The target is a helix-turn-helix transcriptional regulator from Nocardia abscessus: MRLALTVLAELDPGGCASTAERVRLLLQRCLGTTPPEIAVISRLLTMHPRTLQRRLAAEGTSFATILDEVRRRQAHRYLTTTEMPMSQIAHLVGLADQSILTRYARRWWNATPREIRRGVPFA

The starting design is a 68-residue minibinder: SKEEKEKLMKFFIKALKNSEKWYNEVYGKLKNEKLSEEEREKKKSELKIIAERFFDNLIILIELIASQ

Here is the predicted structure of the unmutated complex.
């Protein structure tokens, strides 16, 4: 049994997920410990990378867009629901260090990770 | 390929090493400090997040390596 199908079945028991949703679910599970590359995710889906790109484009998105969204949501969750240090959060969302996480946080939220953790509203 | 397998393994091991320090710190607090019930549950939740991430990713890594 394909491991990716097992993971998707656990996360989407109805089996109605779009291609973009399947990519998002896989990235949510593997970000930080598996390289977040389209070649890796397409292999898990038993799909050629070019086919994956085309299906995502047909759904109005891209691999890069989904990855950025997953990183943002997971970083926000870790910042607001845990006491993990910034360097650990950066690594868990697939970023090399906390200075890079700060740069992403400023783009995502116009705020630093520390400001987000304190509960400063973002736009 | 053999180079792709090495790259995946190296990435996973680096991620494990980065998380090990935080895991051990949190576990040490649970073991060695008097914590309120709320604080204890928060620390358990953090350990669970780390442990579940690496367990799931080990399975994914095995699938990726085995497919080559």
């Amino acid at each position: 049994m394909r491991l990716a199908l097992t993971v998707l079945a656990e996360l989407d028991p109805g089996g109605c997920a779009s291609t973009a949703e399947r990519v998002r679910l896989l990235l949510q599970r593997c970000l930080g410990t598996t390289p977040p590359e389209i070649a890796v995710i397409s292999r898990l889906l038993t799909m050629h990378p070019r086919t994956l790109q085309r299906r995502l484009a047909a759904e109005g998105t891209s691999f890069a867009t989904i990855l950025d969204e997953v990183r943002r949501r997971q970083a926000h969750r870790y910042l607001t629901t845990t006491e993990m240090p910034m360097s650990q959060i950066a690594h868990l969302v697939g970023l090399a260090d906390q200075s890079i996480l700060t740069r992403y946080a400023r783009r995502w939220w116009n705020a630093t990770p520390r400001e987000i953790r304190r509960g400063v509203p973002f736009a | 390929s053999k180079e792709e397998k090495e790259k995946l393994m190296k990435f996973f091991i680096k991620a494990l090493k980065n998380s090990e320090k935080w895991y051990n710190e949190v576990y040490g607090k649970l073991k060695n400090e008097k914590l309120s019930e709320e604080e204890r549950e928060k620390k358990k939740s953090e350990l669970k997040i780390i442990a579940e991430r690496f367990f799931d990713n080990l399975i994914i890594l095995i699938e990726l390596i085995a497919s080559q």

The binder lays two helices across a target loop running from Leu31 to Pro35. On one flank, target helices present Leu3, Val40, Arg43 and Leu44. On the other lie Tyr78, Gln88, Leu92 and a loop carrying Thr82, Glu83 and Met84.

All structures here are predicted, and every binding outcome is inferred from them rather than measured. Each mutant is built from and compared with the template, meaning the best design so far. Mutations are always in the binder.

## Mutant 1: position 22

The mutation p.Trp22Arg replaces a first-helix ring that rests against the target's Glu83, Met84, Pro85 and Gln88. It is predicted to weaken binding greatly, and the mutant cannot be placed reliably on the target. A positive charge may be poorly tolerated beside the nonpolar methionine and proline, even with a glutamate nearby.

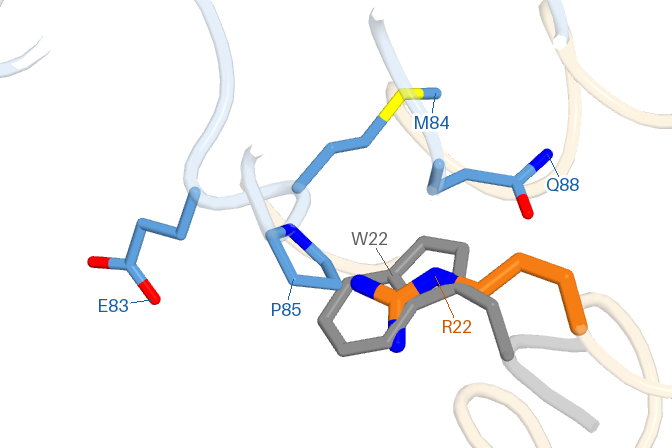
The p.Trp22Arg mutant is overlaid on the template's pose, with the old side chain gray, the new one orange and target Glu83, Met84, Pro85 and Gln88 blue. Dashes in these pictures mark polar contacts in a single prediction; only those that persist from model to model count as bonds in the text.

## Mutant 2: position 64

Near the end of the second helix, p.Leu64Asp changes a residue lying against target Val40, Arg43 and Leu44. The mutant ranks far lower, with no dependable binding geometry. Burying a carboxylate among nonpolar groups probably costs more than any attraction to the arginine repays.

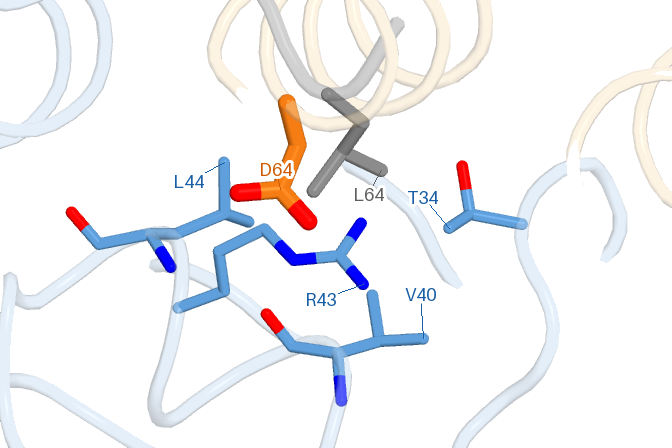
The p.Leu64Asp mutant is superimposed on the template's pose beside target Val40, Arg43 and Leu44.

## Mutant 3: positions 56, 63 and 64

In p.Asp56Glu/p.Glu63Trp/p.Leu64Met, the original aspartate grazes target Arg29, the glutamate meets Leu3, and the leucine covers Val40, Arg43 and Leu44. By the model, this mutant is less likely to bind. Its placement is uncertain. A bulky tryptophan beside a flexible methionine may fit this flank poorly, but no single mutation can be blamed.

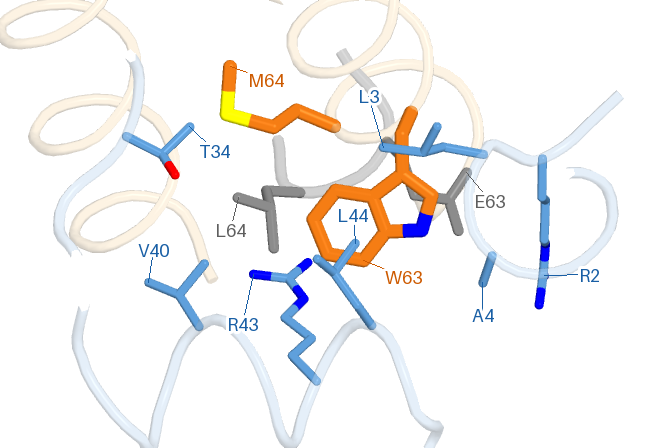
Mutations p.Glu63Trp/p.Leu64Met appear with target Leu3, Val40, Arg43 and Leu44.

## Mutant 4: position 53

The arginine replaced in p.Arg53Pro touches target Thr33 and hydrogen-bonds to Gln74, Tyr78 and the backbones of Leu31 and Leu92. Predicted binding is much weaker, and no convincing complex forms. Proline cannot donate those bonds and also tends to break helices, so either effect could be responsible.

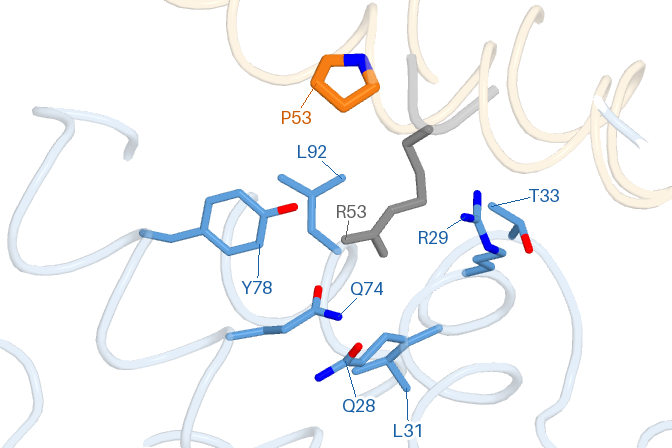
Target Leu31, Thr33, Gln74, Tyr78 and Leu92 are drawn around p.Arg53Pro.

## Mutant 5: positions 43, 46 and 59

The combination p.Lys43Gly/p.Glu46Lys/p.Ile59Thr alters a lysine salt-bridged to target Glu83, a glutamate that touches Thr82 and bonds to the Glu83 backbone, and an isoleucine against Leu3. It ranks far lower and has no reliable docked position. Losing the salt bridge, loosening the helix with glycine and shrinking a nonpolar contact could all contribute.

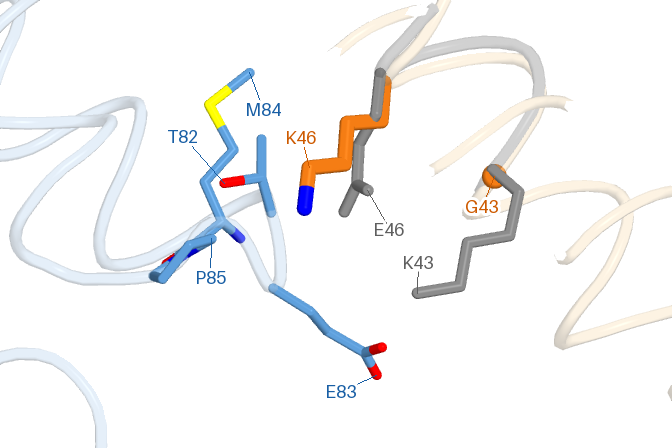
Mutations p.Lys43Gly/p.Glu46Lys are laid onto the template's pose near target Thr82, Glu83 and Met84.

## Mutant 6: positions 18, 50 and 56

With p.Asn18Arg/p.Ile50Phe/p.Asp56Arg, the affected contacts are with target His91, Met84 and, faintly, Arg29, respectively. The set is predicted to strengthen binding and becomes the template.

Binder Arg18 still meets His91, Phe50 has no consistent partner, and Arg56 brings a like charge near Arg29, so the mutated residues offer little explanation. The benefit may be indirect. Binder Glu46 gains a hydrogen bond to the target backbone at Met84, while Arg53 gains bonds to the backbone at Gln28 and Arg29 and gives up the one at Leu92.

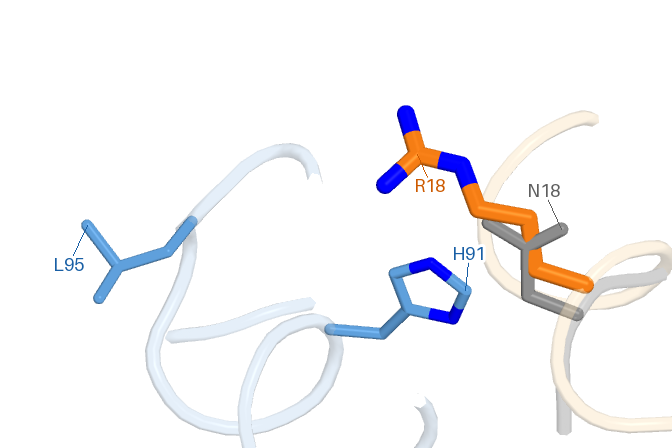
The p.Asn18Arg mutation is shown with target His91 and Leu95.

## Mutant 7: position 46

The mutation p.Glu46Gln neutralizes a residue that touches target Thr82 and bonds to the backbones of Glu83 and Met84, close to Glu83's negative charge. The mutant ranks lower. Gln46 keeps the bond to Glu83 but loses the one to Met84. A carboxylate accepts hydrogen bonds through both oxygens, which may matter more here than relieving charge repulsion.

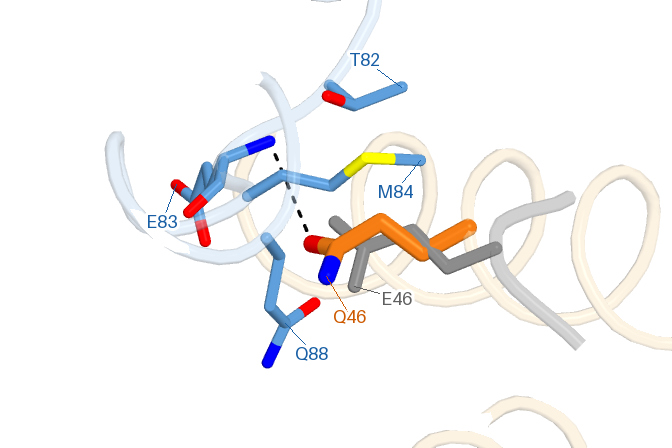
Target Thr82, Glu83, Met84 and Gln88 accompany p.Glu46Gln.

## Mutant 8: positions 8, 12 and 54

In p.Leu8Pro/p.Phe12Ala/p.Phe54Asp, the outgoing leucine contacts target Pro35, and both phenylalanines contact Thr33. The model makes binding far less likely and finds no trustworthy arrangement. Together, the mutations probably strip nonpolar cover from the central loop, and proline may also distort the first helix.

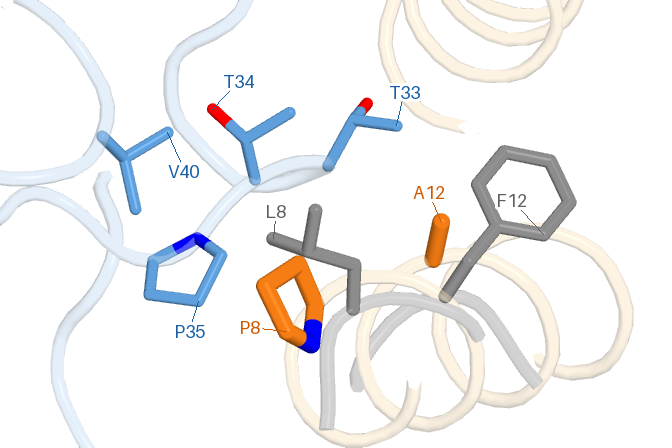
Mutations p.Leu8Pro/p.Phe12Ala are seen beside target Thr33, Thr34, Pro35 and Val40.

## Mutant 9: positions 4, 49 and 53

The set p.Glu4Asn/p.Ile49Lys/p.Arg53Ile replaces a glutamate paired with target Arg43, an isoleucine against Tyr78 and Met84, and the arginine bonded to the backbones of Gln28, Arg29 and Leu31. It ranks far lower, leaving the binding mode unresolved. Loss of the arginine's bonds would fit mutant 4, though a new charge at a nonpolar contact is also suspect.

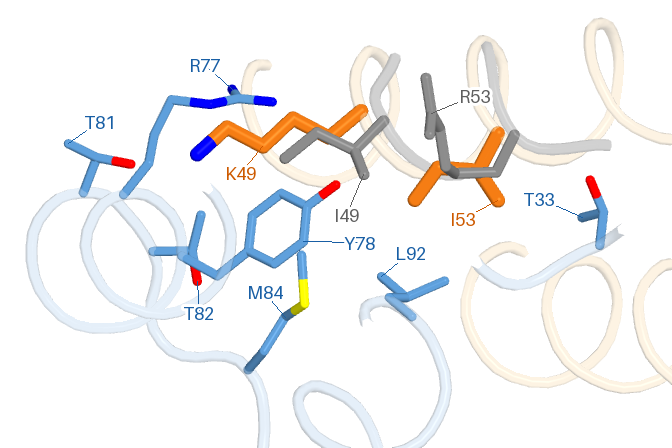
Mutations p.Ile49Lys/p.Arg53Ile are overlaid on the template's pose with target Thr33, Tyr78, Met84 and Leu92.

## Mutant 10: positions 19, 64 and 68

Before p.Ser19His/p.Leu64Lys/p.Gln68Tyr, the serine hydrogen-bonds to target Gln88, the leucine lies against Arg43 and Leu44, and the terminal glutamine brushes Arg43. The mutations are predicted to weaken binding sharply, and no credible complex emerges. As in mutant 2, a charge at position 64 is a plausible cause, although this mutant does not isolate it.

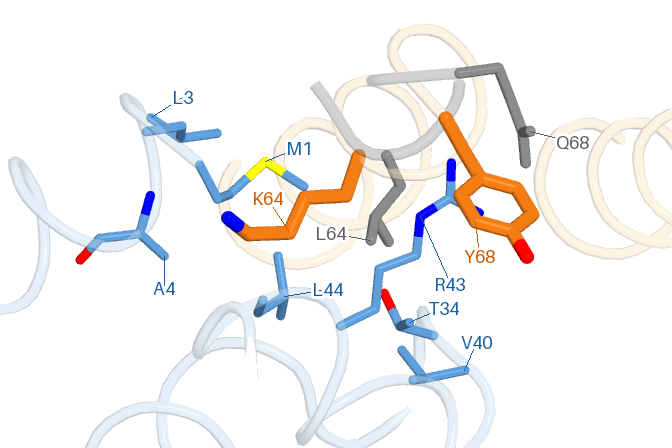
Mutations p.Leu64Lys/p.Gln68Tyr are superimposed on the template's pose near target Leu3, Val40, Arg43 and Leu44.

## Mutant 11: positions 15, 19 and 68

The mutations p.Ala15Ser/p.Ser19Tyr/p.Gln68Arg change an alanine skimming target Gly32 and Thr33, the serine bonded to Gln88, and the glutamine at the edge of Arg43. This mutant ranks far below the template.

Binder Ser15 bonds to the Gly32 backbone, Tyr19 reaches target Leu92, and Arg68 remains peripheral. Meanwhile, binder Arg53 trades its bonds to target Gln28 and Arg29 for one to Leu92, and binder Phe54 leaves Thr33. The larger side chains may win local contacts at the expense of the central fit.

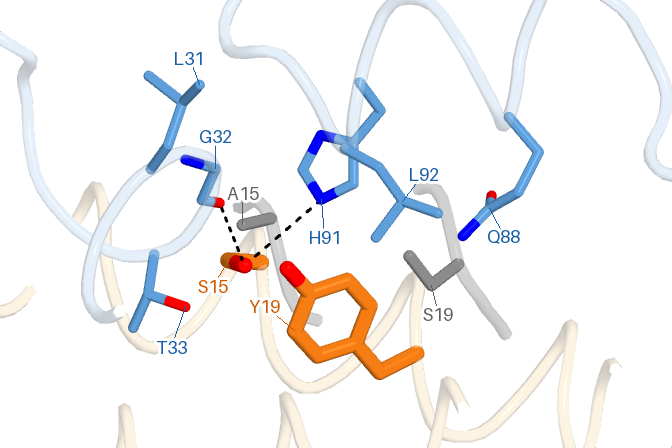
Target Gly32, Thr33, Gln88 and Leu92 are shown with p.Ala15Ser/p.Ser19Tyr.

## Mutant 12: position 42

The mutation p.Lys42Arg swaps one positive side chain for another against target Glu83. Predicted binding is essentially unchanged, and the template keeps lysine. Arg42 adds a salt bridge to Glu83, perhaps worth little because lysine already supplies a nearby positive charge.

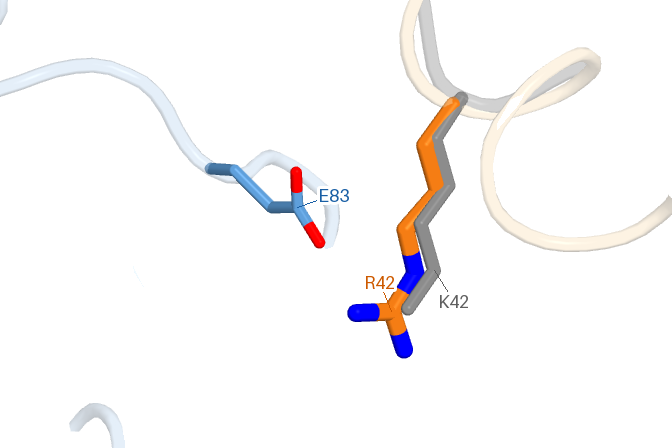
The p.Lys42Arg mutation appears beside target Glu83.

## Mutant 13: positions 8, 54 and 63

In p.Leu8Tyr/p.Phe54Leu/p.Glu63Phe, the old residues touch target Pro35, Thr33 and Leu3, respectively. The mutant is less likely to bind, by the model.

Binder Tyr8 meets target Val40 and hydrogen-bonds to Arg43, while Phe63 spreads over target Met1, Leu3, Ala4 and Leu44. However, binder Leu54 makes no lasting contact, and Arg53 again loses its bonds to the Gln28 and Arg29 backbones. Extra contact on the flank seems not to compensate for a looser center.

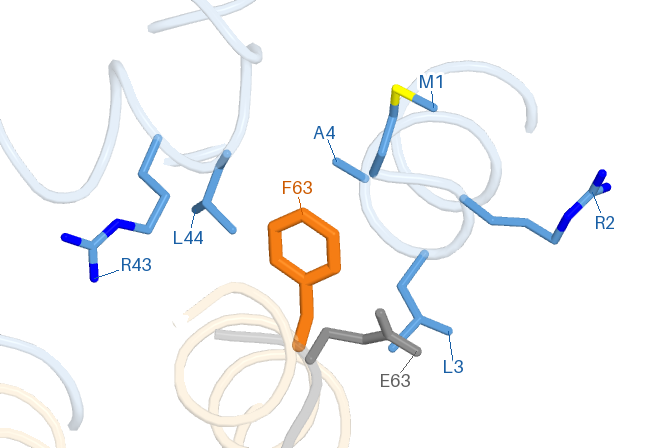
Target Met1, Leu3, Ala4 and Leu44 are drawn with p.Glu63Phe.

## Mutant 14: positions 49, 53 and 60

The set p.Ile49Phe/p.Arg53Ile/p.Ile60Val changes the isoleucine on target Tyr78 and Met84, the backbone-binding arginine, and an isoleucine nestled among Leu3, Arg29, Cys30 and Leu44. A large loss of binding is predicted, with no well-defined placement. Every mutant lacking binder Arg53 fares this way, suggesting that its bonds matter, though isoleucine is never tested there alone.

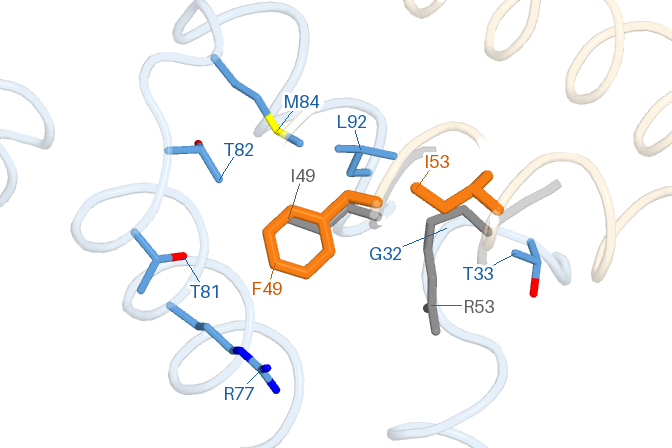
Mutations p.Ile49Phe/p.Arg53Ile are shown with target Thr33, Arg77, Met84 and Leu92.

## Mutant 15: positions 18, 59 and 63

With p.Arg18His/p.Ile59Ala/p.Glu63Phe, the outgoing arginine touches target His91 and the other two residues touch Leu3. The mutant ranks lower. Binder His18 and Ala59 keep those partners, Phe63 meets target Met1 and Leu44, and binder Ile60 loses Cys30. These modest changes do not pinpoint a cause, but an aromatic residue at position 63 again accompanies a decline.

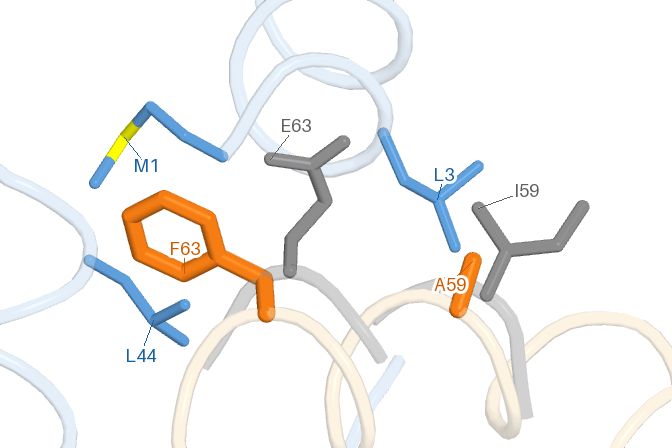
Target Met1, Leu3 and Leu44 appear beside p.Ile59Ala/p.Glu63Phe.

## Mutant 16: position 22

The mutation p.Trp22Leu puts a smaller nonpolar residue where the template's ring contacts target Met84, Gln88 and Leu92. It is predicted to strengthen binding greatly and is carried forward.

Leu22 only grazes Gln88, and the binder shifts on the target. Its Phe12, Ala15 and Lys42 gain contacts with target Thr34, Thr33 and Thr82, respectively, while its Lys7, Leu8 and Ser19 lose theirs with Glu37, Pro35 and Gln88. The tryptophan may have been propping the binder away from a better fit. Leucine removes that bulk without adding the charge that arginine brings in mutant 1.

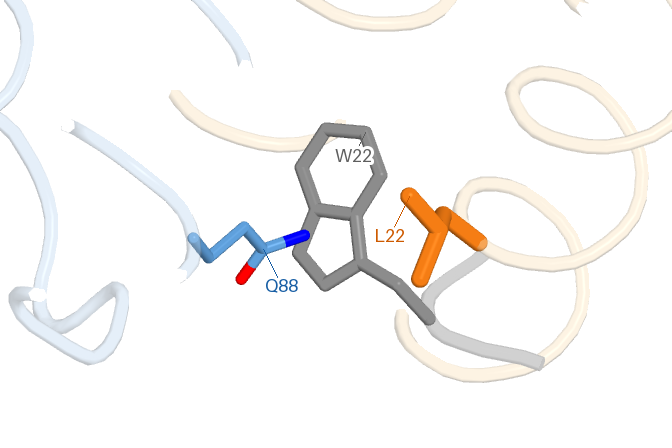
The p.Trp22Leu mutation is shown near target Gln88, with the old binder laid onto the new pose.

## Mutant 17: position 66

The alanine changed in p.Ala66Val has no persistent contact with the target. The mutant ranks about level with the template and is not adopted. Valine finds no partner either, which probably explains the indifference.

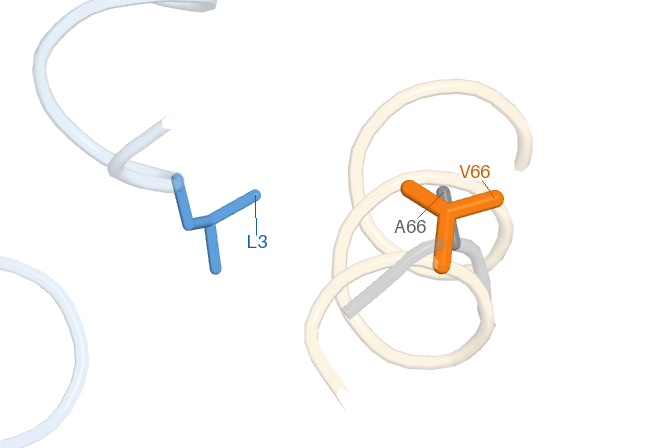
The p.Ala66Val mutation is drawn with target Leu3.

## Mutant 18: position 12

The mutation p.Phe12Tyr adds a hydroxyl to a ring seated against target Cys30, Thr33 and Thr34. By the model, binding becomes far less likely, and the binder's position is no longer clear. The ring presumably occupies a snug space with no room or hydrogen-bond partner for the added group.

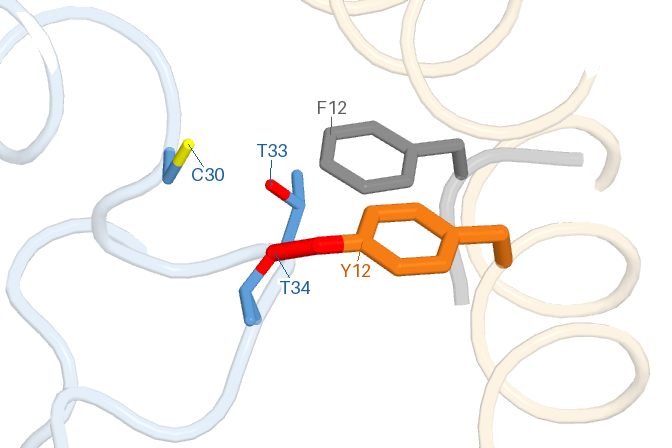
Target Cys30, Thr33 and Thr34 are shown around p.Phe12Tyr.

## Mutant 19: positions 39, 56 and 63

In p.Glu39Lys/p.Arg56Asp/p.Glu63Ala, binder Glu39 has no regular partner, Arg56 lies against the like-charged target Arg29, and Glu63 touches target Leu3 and Thr6. The mutant ranks higher and becomes the template.

Lys39 reaches target Glu83, the restored Asp56 forms a salt bridge with Arg29, and Ala63 lightly contacts target Ala4 and Val7. Better charge matching is a likely reason, although the mutations' separate effects are unknown. The opposite change at position 56 is part of the gain in mutant 6, a reminder that a favorable set need not be favorable in every part.

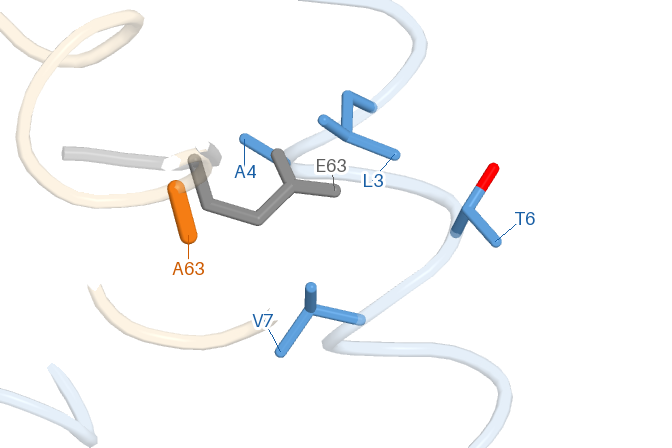
The p.Glu63Ala mutation appears with target Leu3, Ala4, Thr6 and Val7.

## The resulting design

Mutant 19 is the best design overall: SKEEKEKLMKFFIKALKRSEKLYNEVYGKLKNEKLSEEKREKKKSELKIFAERFFDNLIILIALIASQ

It ranks far above the starting design and differs from it by p.Asn18Arg/p.Trp22Leu/p.Glu39Lys/p.Ile50Phe/p.Glu63Ala.

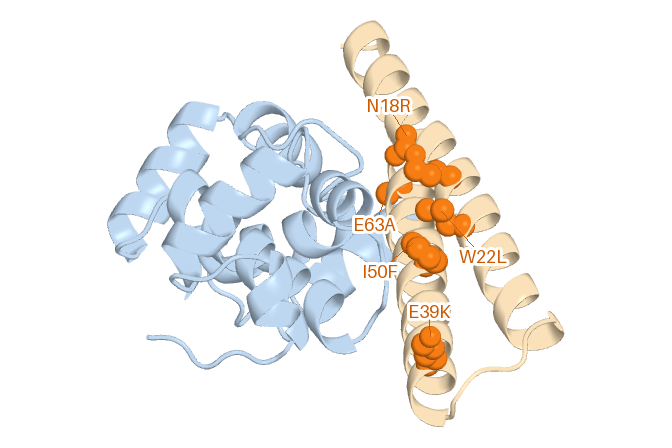
The whole final complex has the target in pale blue and the binder in pale orange, with side chains that differ from the start as orange spheres.

## What the target wants

At the center, the predictions favor nonpolar cover for the target loop around Thr33, supplied by binder Phe11, Phe12 and Ala15. Position 12 prefers phenylalanine even to tyrosine. Alongside, they favor hydrogen-bond donors: in the final complex, binder Arg53 reaches target Tyr78 and the Leu31 backbone, while binder Asn57 reaches Thr33 and the Arg29 backbone. The case for Phe11 and Asn57 rests on contacts alone, since neither is mutated.

On the flanks, the favored design sets aliphatic residues against largely nonpolar surfaces, with binder Ile49 on target Tyr78 and Met84, and binder Ile60 and Leu64 on target Leu44. It keeps Glu46 for the backbone of target Glu83 and offers that residue's side chain lysines at positions 39, 42 and 43. Binder Glu52 and Asp56 pair with target Arg77 and Arg29.

The predictions prefer leucine at position 22 to either tryptophan or arginine. They disfavor replacing Arg53, neutralizing Glu46 or putting a charge at position 64. Aromatic residues at positions 19 and 63 also accompany losses, though they are only tried in combinations. Added contact at the edges appears to be a poor trade whenever it disturbs the fit over the central loop.